Fitting a minibinder to a CheW-like domain

A methionine lies on one of the strands of this bacterial CheW-like domain-containing protein, with charged side chains on either side of it. The starting design, a 75-residue minibinder, lays its second and third helices around that spot.

The target: MQEETKVTVIRISKRLFAVEIKFIREVLPLPKVTRLPNVEPQFYGVFNLRGRIIPLVDIAPVLGLGKQKVEDDFFVVICEVNGKISGLLTEKVLDMRILESELLRIPENDIEENMLPFISSVYKKGKSEPIFVLDMTAVFESSELNKYRFE

The starting binder: MSEFEKLLEKYIEIFKKSSDKEMEKLLKEFKKELKKIAEKLLKEGKGTKEELEKEVENFEAKGLNINIRILIERR

In silico complex, binder last:
Amino acid sequence: MQEETKVTVIRISKRLFAVEIKFIREVLPLPKVTRLPNVEPQFYGVFNLRGRIIPLVDIAPVLGLGKQKVEDDFFVVICEVNGKISGLLTEKVLDMRILESELLRIPENDIEENMLPFISSVYKKGKSEPIFVLDMTAVFESSELNKYRFE
Amino acid sequence: MSEFEKLLEKYIEIFKKSSDKEMEKLLKEFKKELKKIAEKLLKEGKGTKEELEKEVENFEAKGLNINIRILIERR
């Protein structure tokens, strides 16, 4: 029986990434944000979602891609992993996809070294742009995102 | 009720009845219909291109959220 991976595809720094739907709570247009000054580049700010304070993070620096130039038309993908909740900043939320497991490959020579710890697999179908499946546990447990715990 | 909202209401019921695999295809069809509505409204002078593109993006996100919620509930 072939396993199928259900994901939402997002764009970060002109690359396609996939977040498994089991980790996603909600997708929102970028809300009004309380910016956090004088913090590491991955920390953008916080916002109030129905009474809950949600940290907004830019994972591009965590992936070694340099921080994103956040614009008003960005989106936030609210994710929860092992009780930790954060919104991931993305320039675009493209699609919901079901990724065929036979087209998922181990990330090797075709991926930047700094991204490698945070990518569980690479999806490529024919000549299409590759989609990098995020290891959401590794991302959320990274030292970079846990430096200023937001509980 | 806007034409965008009417389309979303129609598709909510369709998404609820669809299989997980059908949902992917139906979301793509929903997006195409949103763009057709935007093109129609632009030709009728009922918004700027920028305003209508933003409405399409907003409703695309709403459709995606509905599918995400359905998939989580089915687990």

That methionine is the target's Met96, and the binder's Met23, Glu24, Leu64 and Leu71 rest against it. All structures here are modelled, and computation, not experiment, decides whether a change strengthens binding, weakens it or leaves it alone. Each round makes a few swaps in the template, meaning the best binder so far, and is compared with it.

What happens with glutamate in place of Asp20, tyrosine in place of Glu24 and leucine in place of Arg75? The variant is predicted to bind worse. In the template, Asp20 and Glu24 on the second helix form salt bridges with the target's Lys6 and Arg97, and Arg75 at the tail leans on its Lys22. The variant has no reliable placement on the target, but tyrosine cannot supply the charge that paired with Arg97, which may contribute.

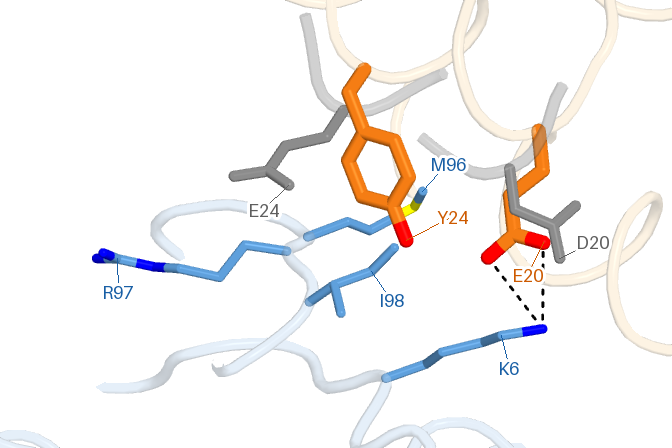
Tyrosine in place of Glu24 and glutamate in place of Asp20 near the target's Lys6, Met96 and Arg97, with old side chains gray, new ones orange and target residues blue. In every panel, a dashed line is a polar contact in that particular model; some don't hold up in repeat predictions, and the text doesn't count them.

How about isoleucine in place of Lys21 and alanine in place of Asn65? This pair scores far below the template. Lys21 only grazes the target's Ile98, whereas Asn65, on the third helix, hydrogen bonds to the backbone of the target's Val27. Alanine's side chain cannot make that bond, a plausible reason why the model finds no convincing complex.

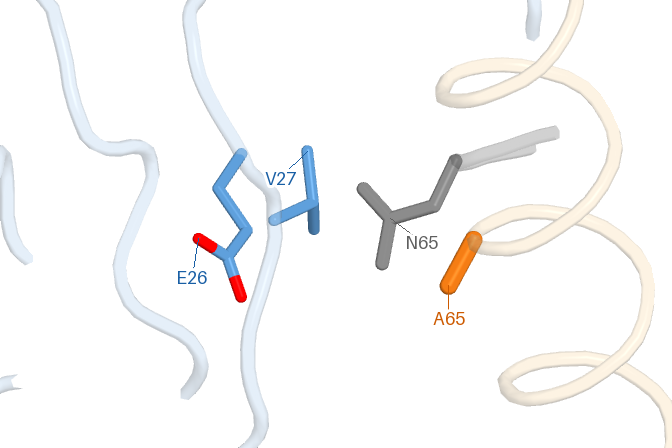
Alanine in place of Asn65, beside the target's Glu26 and Val27.

What do glutamine in place of Asn67 and asparagine in place of Leu71 do? They are predicted to be harmless, with no gain to displace the template. Position 67 still just brushes the target's Met96, and Asn71 lies against the target's Ile21 and Met96 as leucine does. Evidently a polar side chain can fit there.

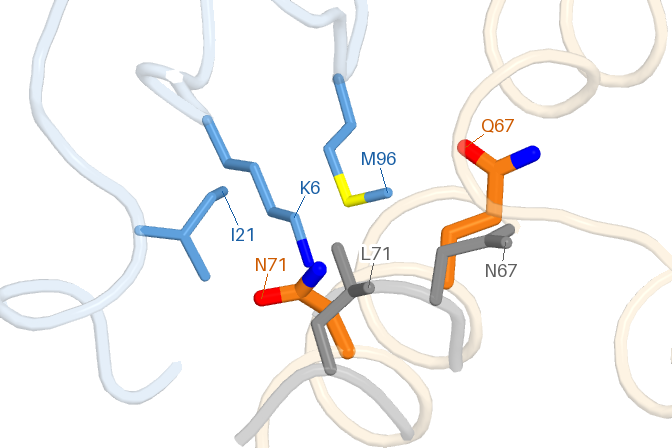
Asparagine in place of Leu71 and glutamine in place of Asn67, with the target's Lys6, Ile21 and Met96.

And valine in place of Leu27, with methionine in place of Ile68? The result scores level with the template, which stays. Valine gives up a faint contact with the target's Asp95 and Met96. Methionine keeps isoleucine's contact with the target's Ile24 and also reaches its Ile21, as suits a flexible, nonpolar side chain.

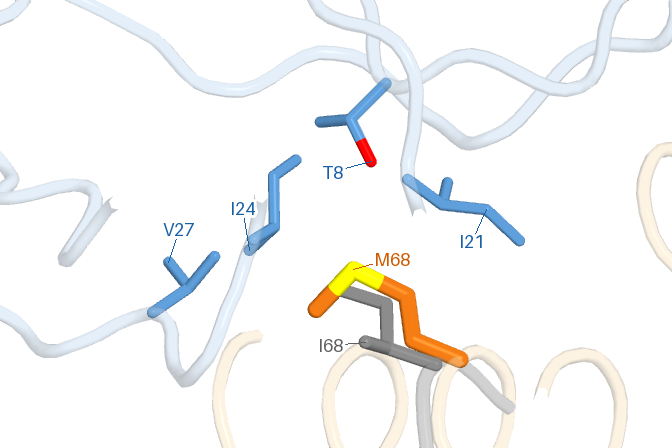
Methionine in place of Ile68, among the target's Thr8, Ile21, Ile24 and Val27.

What comes of arginine in place of Leu64, tyrosine in place of Asn65 and valine in place of Leu71? The design is predicted to bind far more weakly, and its position on the target becomes uncertain. Leu64 normally sits against the target's Val27 and Met96, so arginine brings a charge to a greasy patch, while tyrosine removes the amide that bonds to Val27. Either could be costly, and valine's share is unknown.

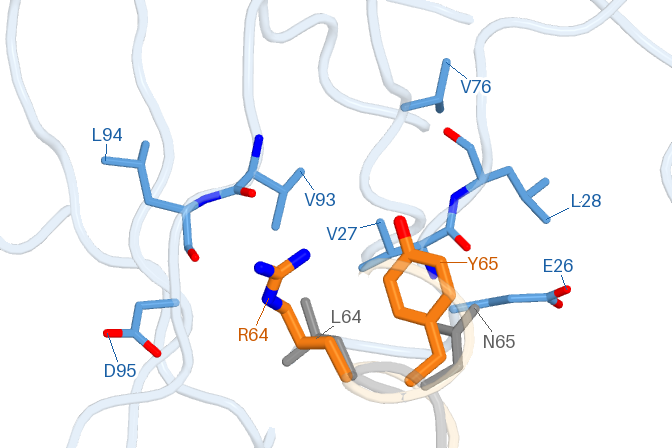
Tyrosine in place of Asn65 and arginine in place of Leu64, laid onto the earlier design's pose near the target's Glu26, Val27, Val93 and Leu94.

What about glutamate in place of Asp20, arginine in place of Lys31 and leucine in place of Ile70? Together these conservative swaps are predicted to be harmful. In the template, Lys31 hydrogen bonds to the backbone of the target's Leu94, and Ile70 has no lasting contact. No dependable pose remains to inspect, though glutamate's extra length might upset the pairing with the target's Lys6.

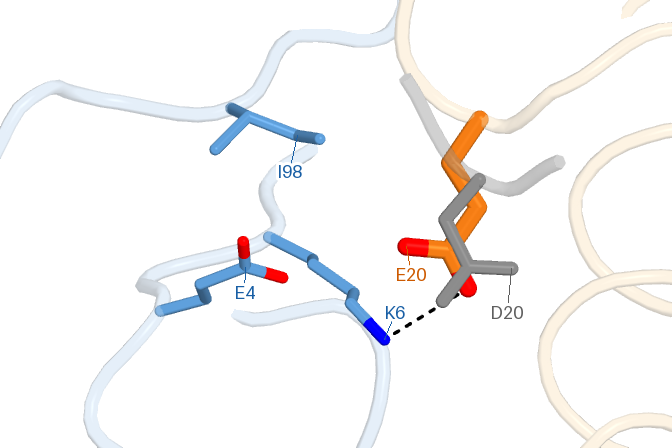
Glutamate in place of Asp20, with the target's Glu4, Lys6 and Ile98.

How does glutamate in place of Asp20 fare alongside phenylalanine in place of Glu57? It scores below the template, again without a trustworthy pose. Glu57 only skims the target's Phe75, so it has little contact to lose. Glu20 has now appeared in three weaker predictions, suggesting that length matters as well as charge opposite the target's Lys6, though the swap is never tested alone.

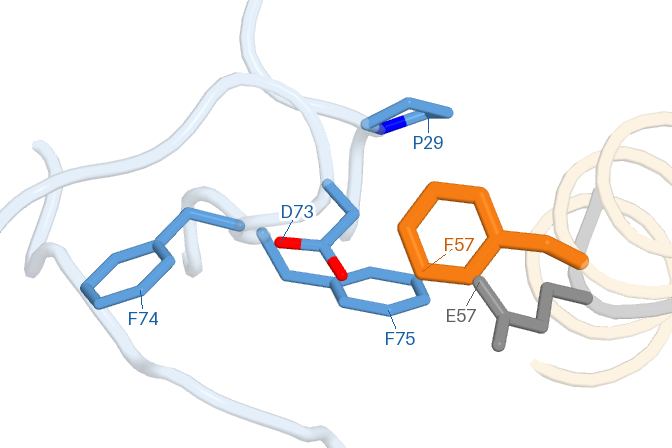
Phenylalanine in place of Glu57, near the target's Pro29, Asp73 and Phe75.

What follows from phenylalanine in place of Leu27 and alanine in place of Ile68? The pair is predicted to be very damaging, and the model cannot settle on a complex. Alanine is probably too short to cover the target's Ile24 as isoleucine and methionine do. The larger ring at 27 could also crowd the interface near the target's Asp95 and Met96.

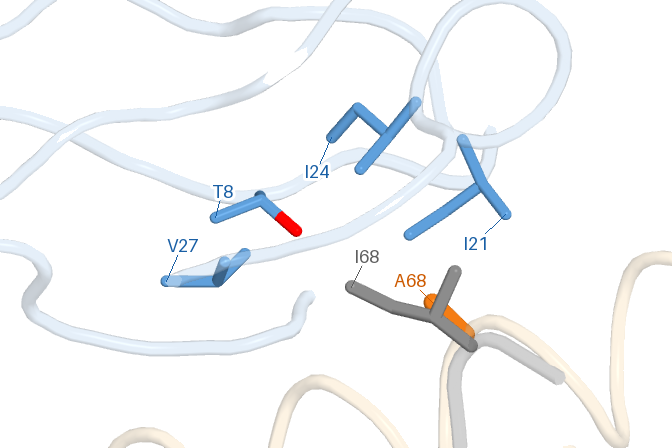
Alanine in place of Ile68, facing the target's Thr8, Ile21, Ile24 and Val27.

What if the binder has arginine in place of Asp20 and glutamine in place of Ile68? It is predicted to bind much worse, with no clear docking position. Arginine puts a positive charge where an acid pairs with the target's Lys6, and glutamine offers a polar tip to the target's nonpolar Ile24. Both look like mismatches, and this round cannot separate them.

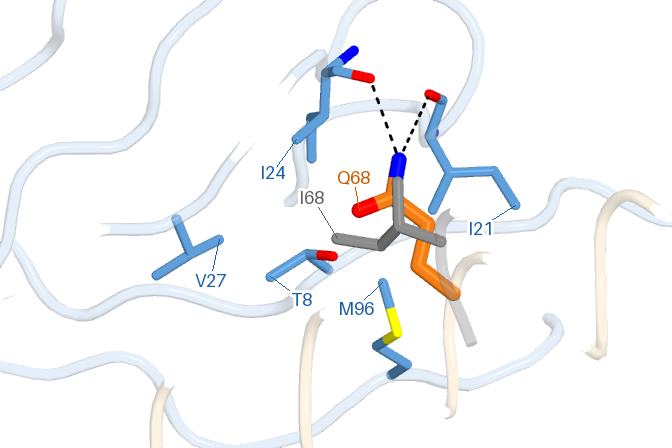
Glutamine in place of Ile68, near the target's Ile21, Ile24, Val27 and Met96.

How do tryptophan in place of Ile68 and tyrosine in place of Arg75 fare? They score far below the template and leave the pose unresolved. Tryptophan is largely nonpolar, but its rigid rings may be too big for the space by the target's Ile24. Replacing Arg75, which lies against the target's Lys22, may add to the cost.

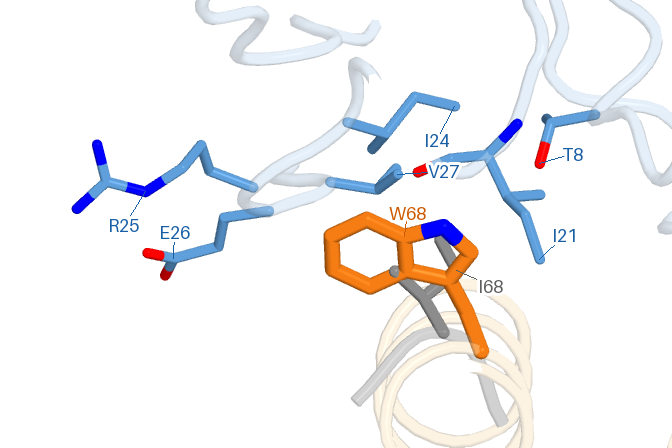
Tryptophan in place of Ile68, with the target's Ile21, Ile24, Arg25 and Val27.

What about arginine in place of Lys21, methionine in place of Leu27 and phenylalanine in place of Leu71? The set is predicted to be tolerated, and the template stands. Arg21 forms salt bridges with the target's Glu4 and Glu100 and settles against its Ile98. Phe71 adds the target's Lys6 to leucine's contacts, while Met27 makes no lasting contact. The new contacts do not explain the flat outcome.

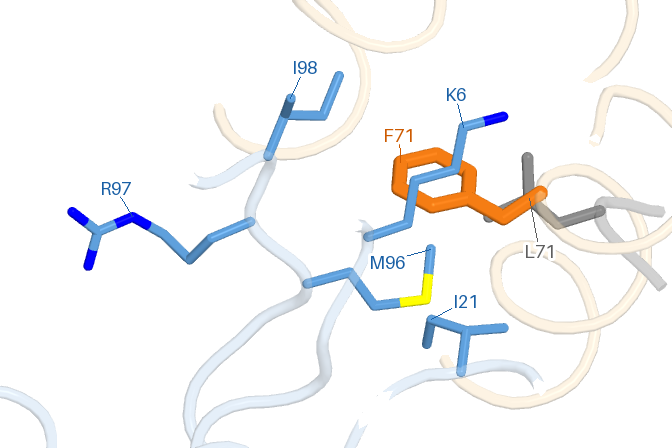
Phenylalanine in place of Leu71, beside the target's Lys6, Ile21 and Met96.

What does arginine in place of Lys21 do with lysine in place of Ile72? This design is predicted to bind far more tightly and becomes the template. Arg21 again meets the target's Glu4, Glu100 and Ile98. Where Ile72 merely brushes the target, Lys72 hydrogen bonds to the backbone of the target's Ile24, although Arg75 leaves the target's Lys22. Since Arg21 brought no net gain in different company, the lysine may be the difference, but neither swap is isolated.

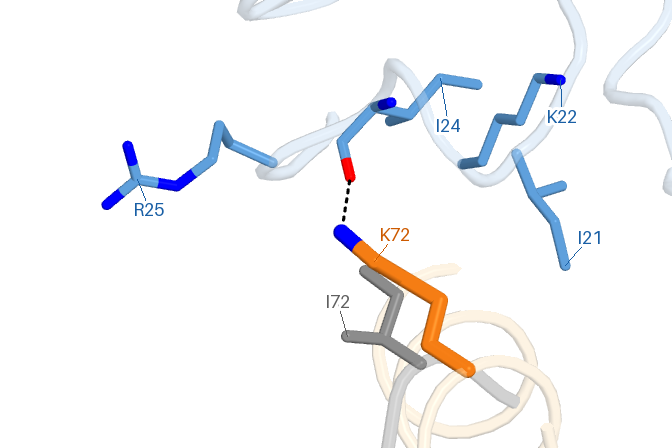
Lysine in place of Ile72, near the target's Ile21, Lys22, Ile24 and Arg25.

What changes with arginine in place of Lys31 and lysine in place of Asn58? The swaps are predicted to be harmless but no help, so neither is kept. Arginine, another long hydrogen bond donor, preserves the bond to the backbone of the target's Leu94. Position 58 remains at the fringe of the target's Pro29.

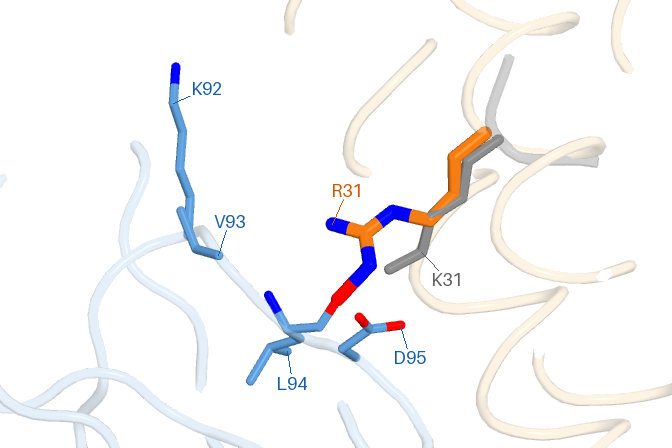
Arginine in place of Lys31, along the target's Lys92, Val93, Leu94 and Asp95.

How about phenylalanine in place of both Asn58 and Leu64, plus isoleucine in place of Leu71? The variant scores about the same as the template and is set aside. Phe64 stays on the target's Met96, trading its Val27 for Val93 and Asp95, so a nonpolar ring seems to fit. Ile71 keeps the target's Ile21 but leaves Met96, and Phe58 hardly reaches the target's Pro29.

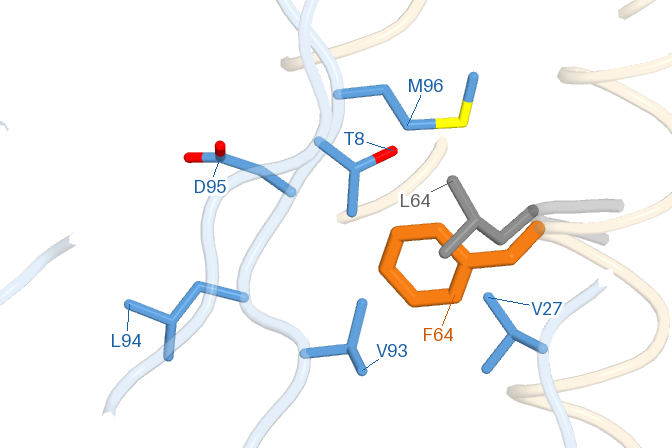
Phenylalanine in place of Leu64, among the target's Val27, Val93, Asp95 and Met96.

And just phenylalanine in place of Asn58 and isoleucine in place of Leu71? These are predicted to be tolerated, leaving the template unchanged. Ile71 now touches both Ile21 and Met96 of the target, much like leucine, and Phe58 has no persistent partner. Comparison with the previous round suggests that Phe64 is roughly neutral too.

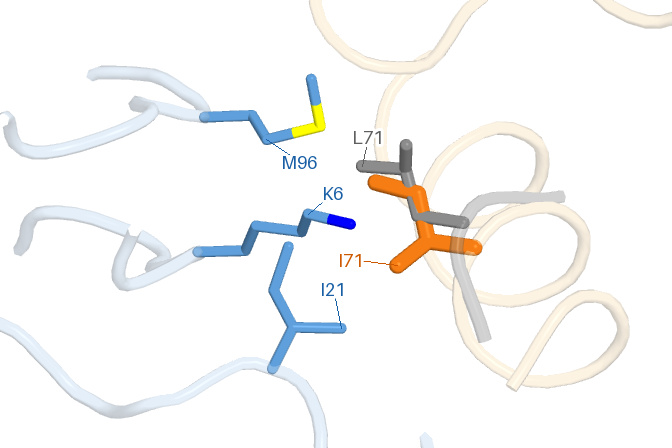
Isoleucine in place of Leu71, with the target's Lys6, Ile21 and Met96.

What happens with arginine in place of both Lys31 and Lys54, and phenylalanine in place of Glu60? The combination is predicted to be highly advantageous and takes over as the template. Lys54 scarcely reaches the target's Asp72, but Arg54 forms a salt bridge with it, bonds to its backbone and rests on Asp73 next door. Glu60 has no stable contact, whereas Phe60 lies against the target's Leu94 and Asp95, removing a negative charge near that acid.

Arg31 bonds to the backbone of the target's Val93 as well as Leu94, despite approaching its positive Lys92. That swap was part of a neutral round earlier, so positions 54 and 60 are the likelier sources of the gain, though their shares are unknown.

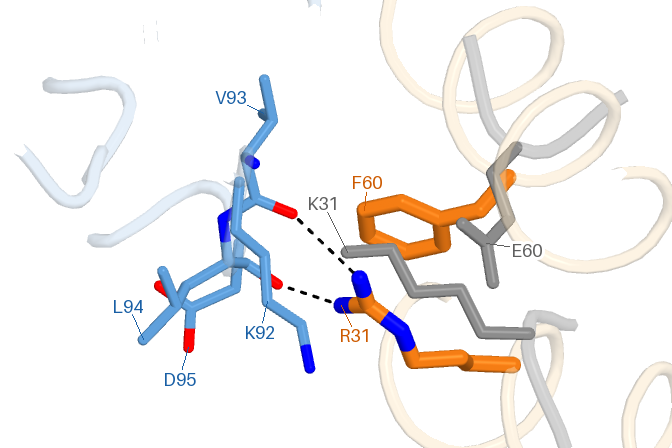
Arginine in place of Lys31 and phenylalanine in place of Glu60, along the target's Lys92, Val93, Leu94 and Asp95.

What do leucine in place of Asp20, methionine in place of Phe60 and tyrosine in place of Leu64 bring? The variant is predicted to bind much more weakly. Leu20 touches the target's Lys6, Arg97 and Ile98 but cannot form a salt bridge, and Glu24 loses its own with Arg97. Met60 drops the ring's contacts with the target's Leu94 and Asp95. Tyr64 gains hydrogen bonds to the backbone of the target's Val93 and Leu94, apparently too little to compensate.

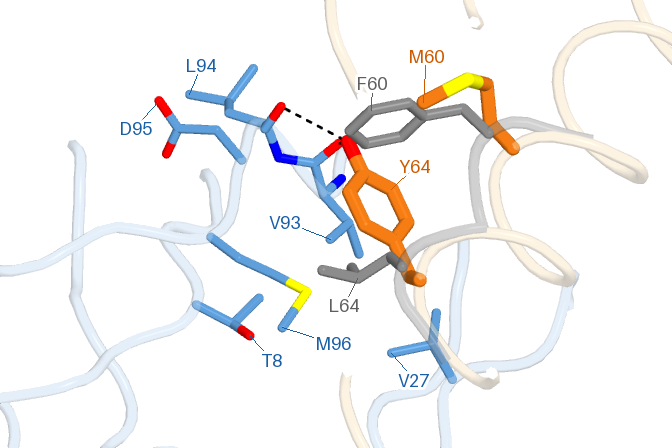
Tyrosine in place of Leu64 and methionine in place of Phe60, near the target's Val93, Leu94, Asp95 and Met96.

What about proline in place of Glu57 and glutamate in place of Asn65? The pair is predicted to be very harmful. Glu65 loses the bond to the backbone of the target's Val27 and sets a negative charge beside its Glu26. Pro57 keeps the contact with the target's Phe75, but proline may distort the third helix, so the blame could be shared.

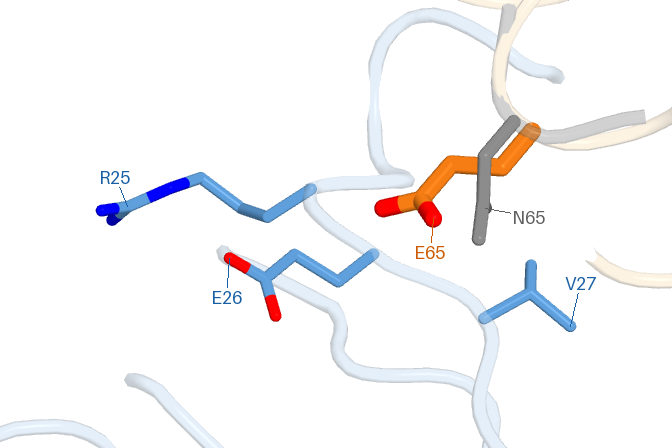
Glutamate in place of Asn65, beside the target's Arg25, Glu26 and Val27.

How do glutamate in place of Arg21 and aspartate in place of Glu57 compare? They score below the template. Asp57 still meets the target's Phe75, but Glu21 turns a salt bridge with the target's Glu4 into a meeting of like charges and leaves its Ile98. The charge reversal is the likelier cause.

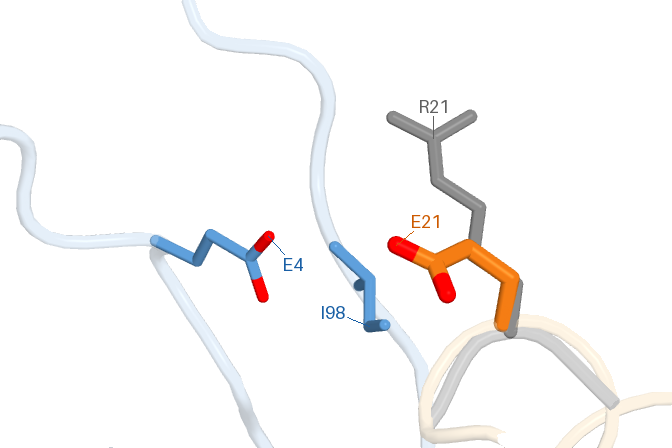
Glutamate in place of Arg21, with the target's Glu4 and Ile98.

The best design overall carries arginine in place of Lys21, Lys31 and Lys54, phenylalanine in place of Glu60 and lysine in place of Ile72. It is predicted to bind far better than the starting binder, with a confidently modelled interface.

Its sequence: MSEFEKLLEKYIEIFKKSSDREMEKLLKEFRKELKKIAEKLLKEGKGTKEELEREVENFFAKGLNINIRILKERR

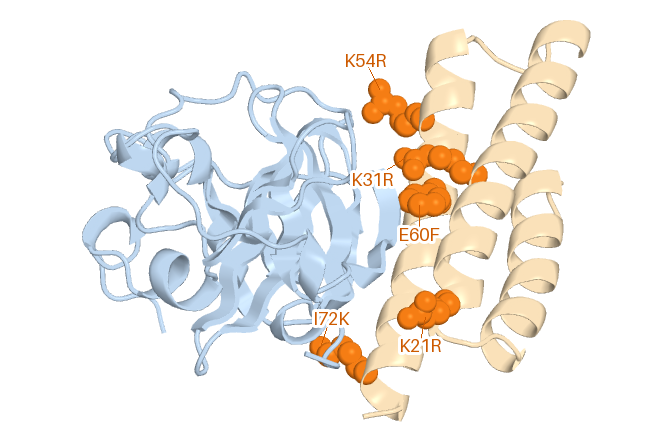
The whole final complex, with the target pale blue, the binder pale orange and side chains that differ from the start as orange spheres.

Because the swaps came in groups, the lessons for single positions are inferences. The predictions favor a nonpolar center: leucine or phenylalanine at binder position 64 over the target's Met96, isoleucine or methionine at 68 by its Ile21 and Ile24, and phenylalanine at 60 against its Leu94. Around this they favor side chains that hydrogen bond to the target's backbone, with the binder's Asn65 reaching Val27, Lys72 reaching Ile24, and arginine or lysine at 31 reaching Leu94.

At the rim they favor matched charges, with the binder's Asp20 and Glu24 facing the target's Lys6 and Arg97, and its Arg21 and Arg54 facing Glu4 and Asp72. Binder positions 58 and 71 accept varied side chains. The predictions argue against replacing Asp20 or Asn65, putting an acid at 21 or a charge at 64, and giving 68 a tiny, polar or very bulky side chain.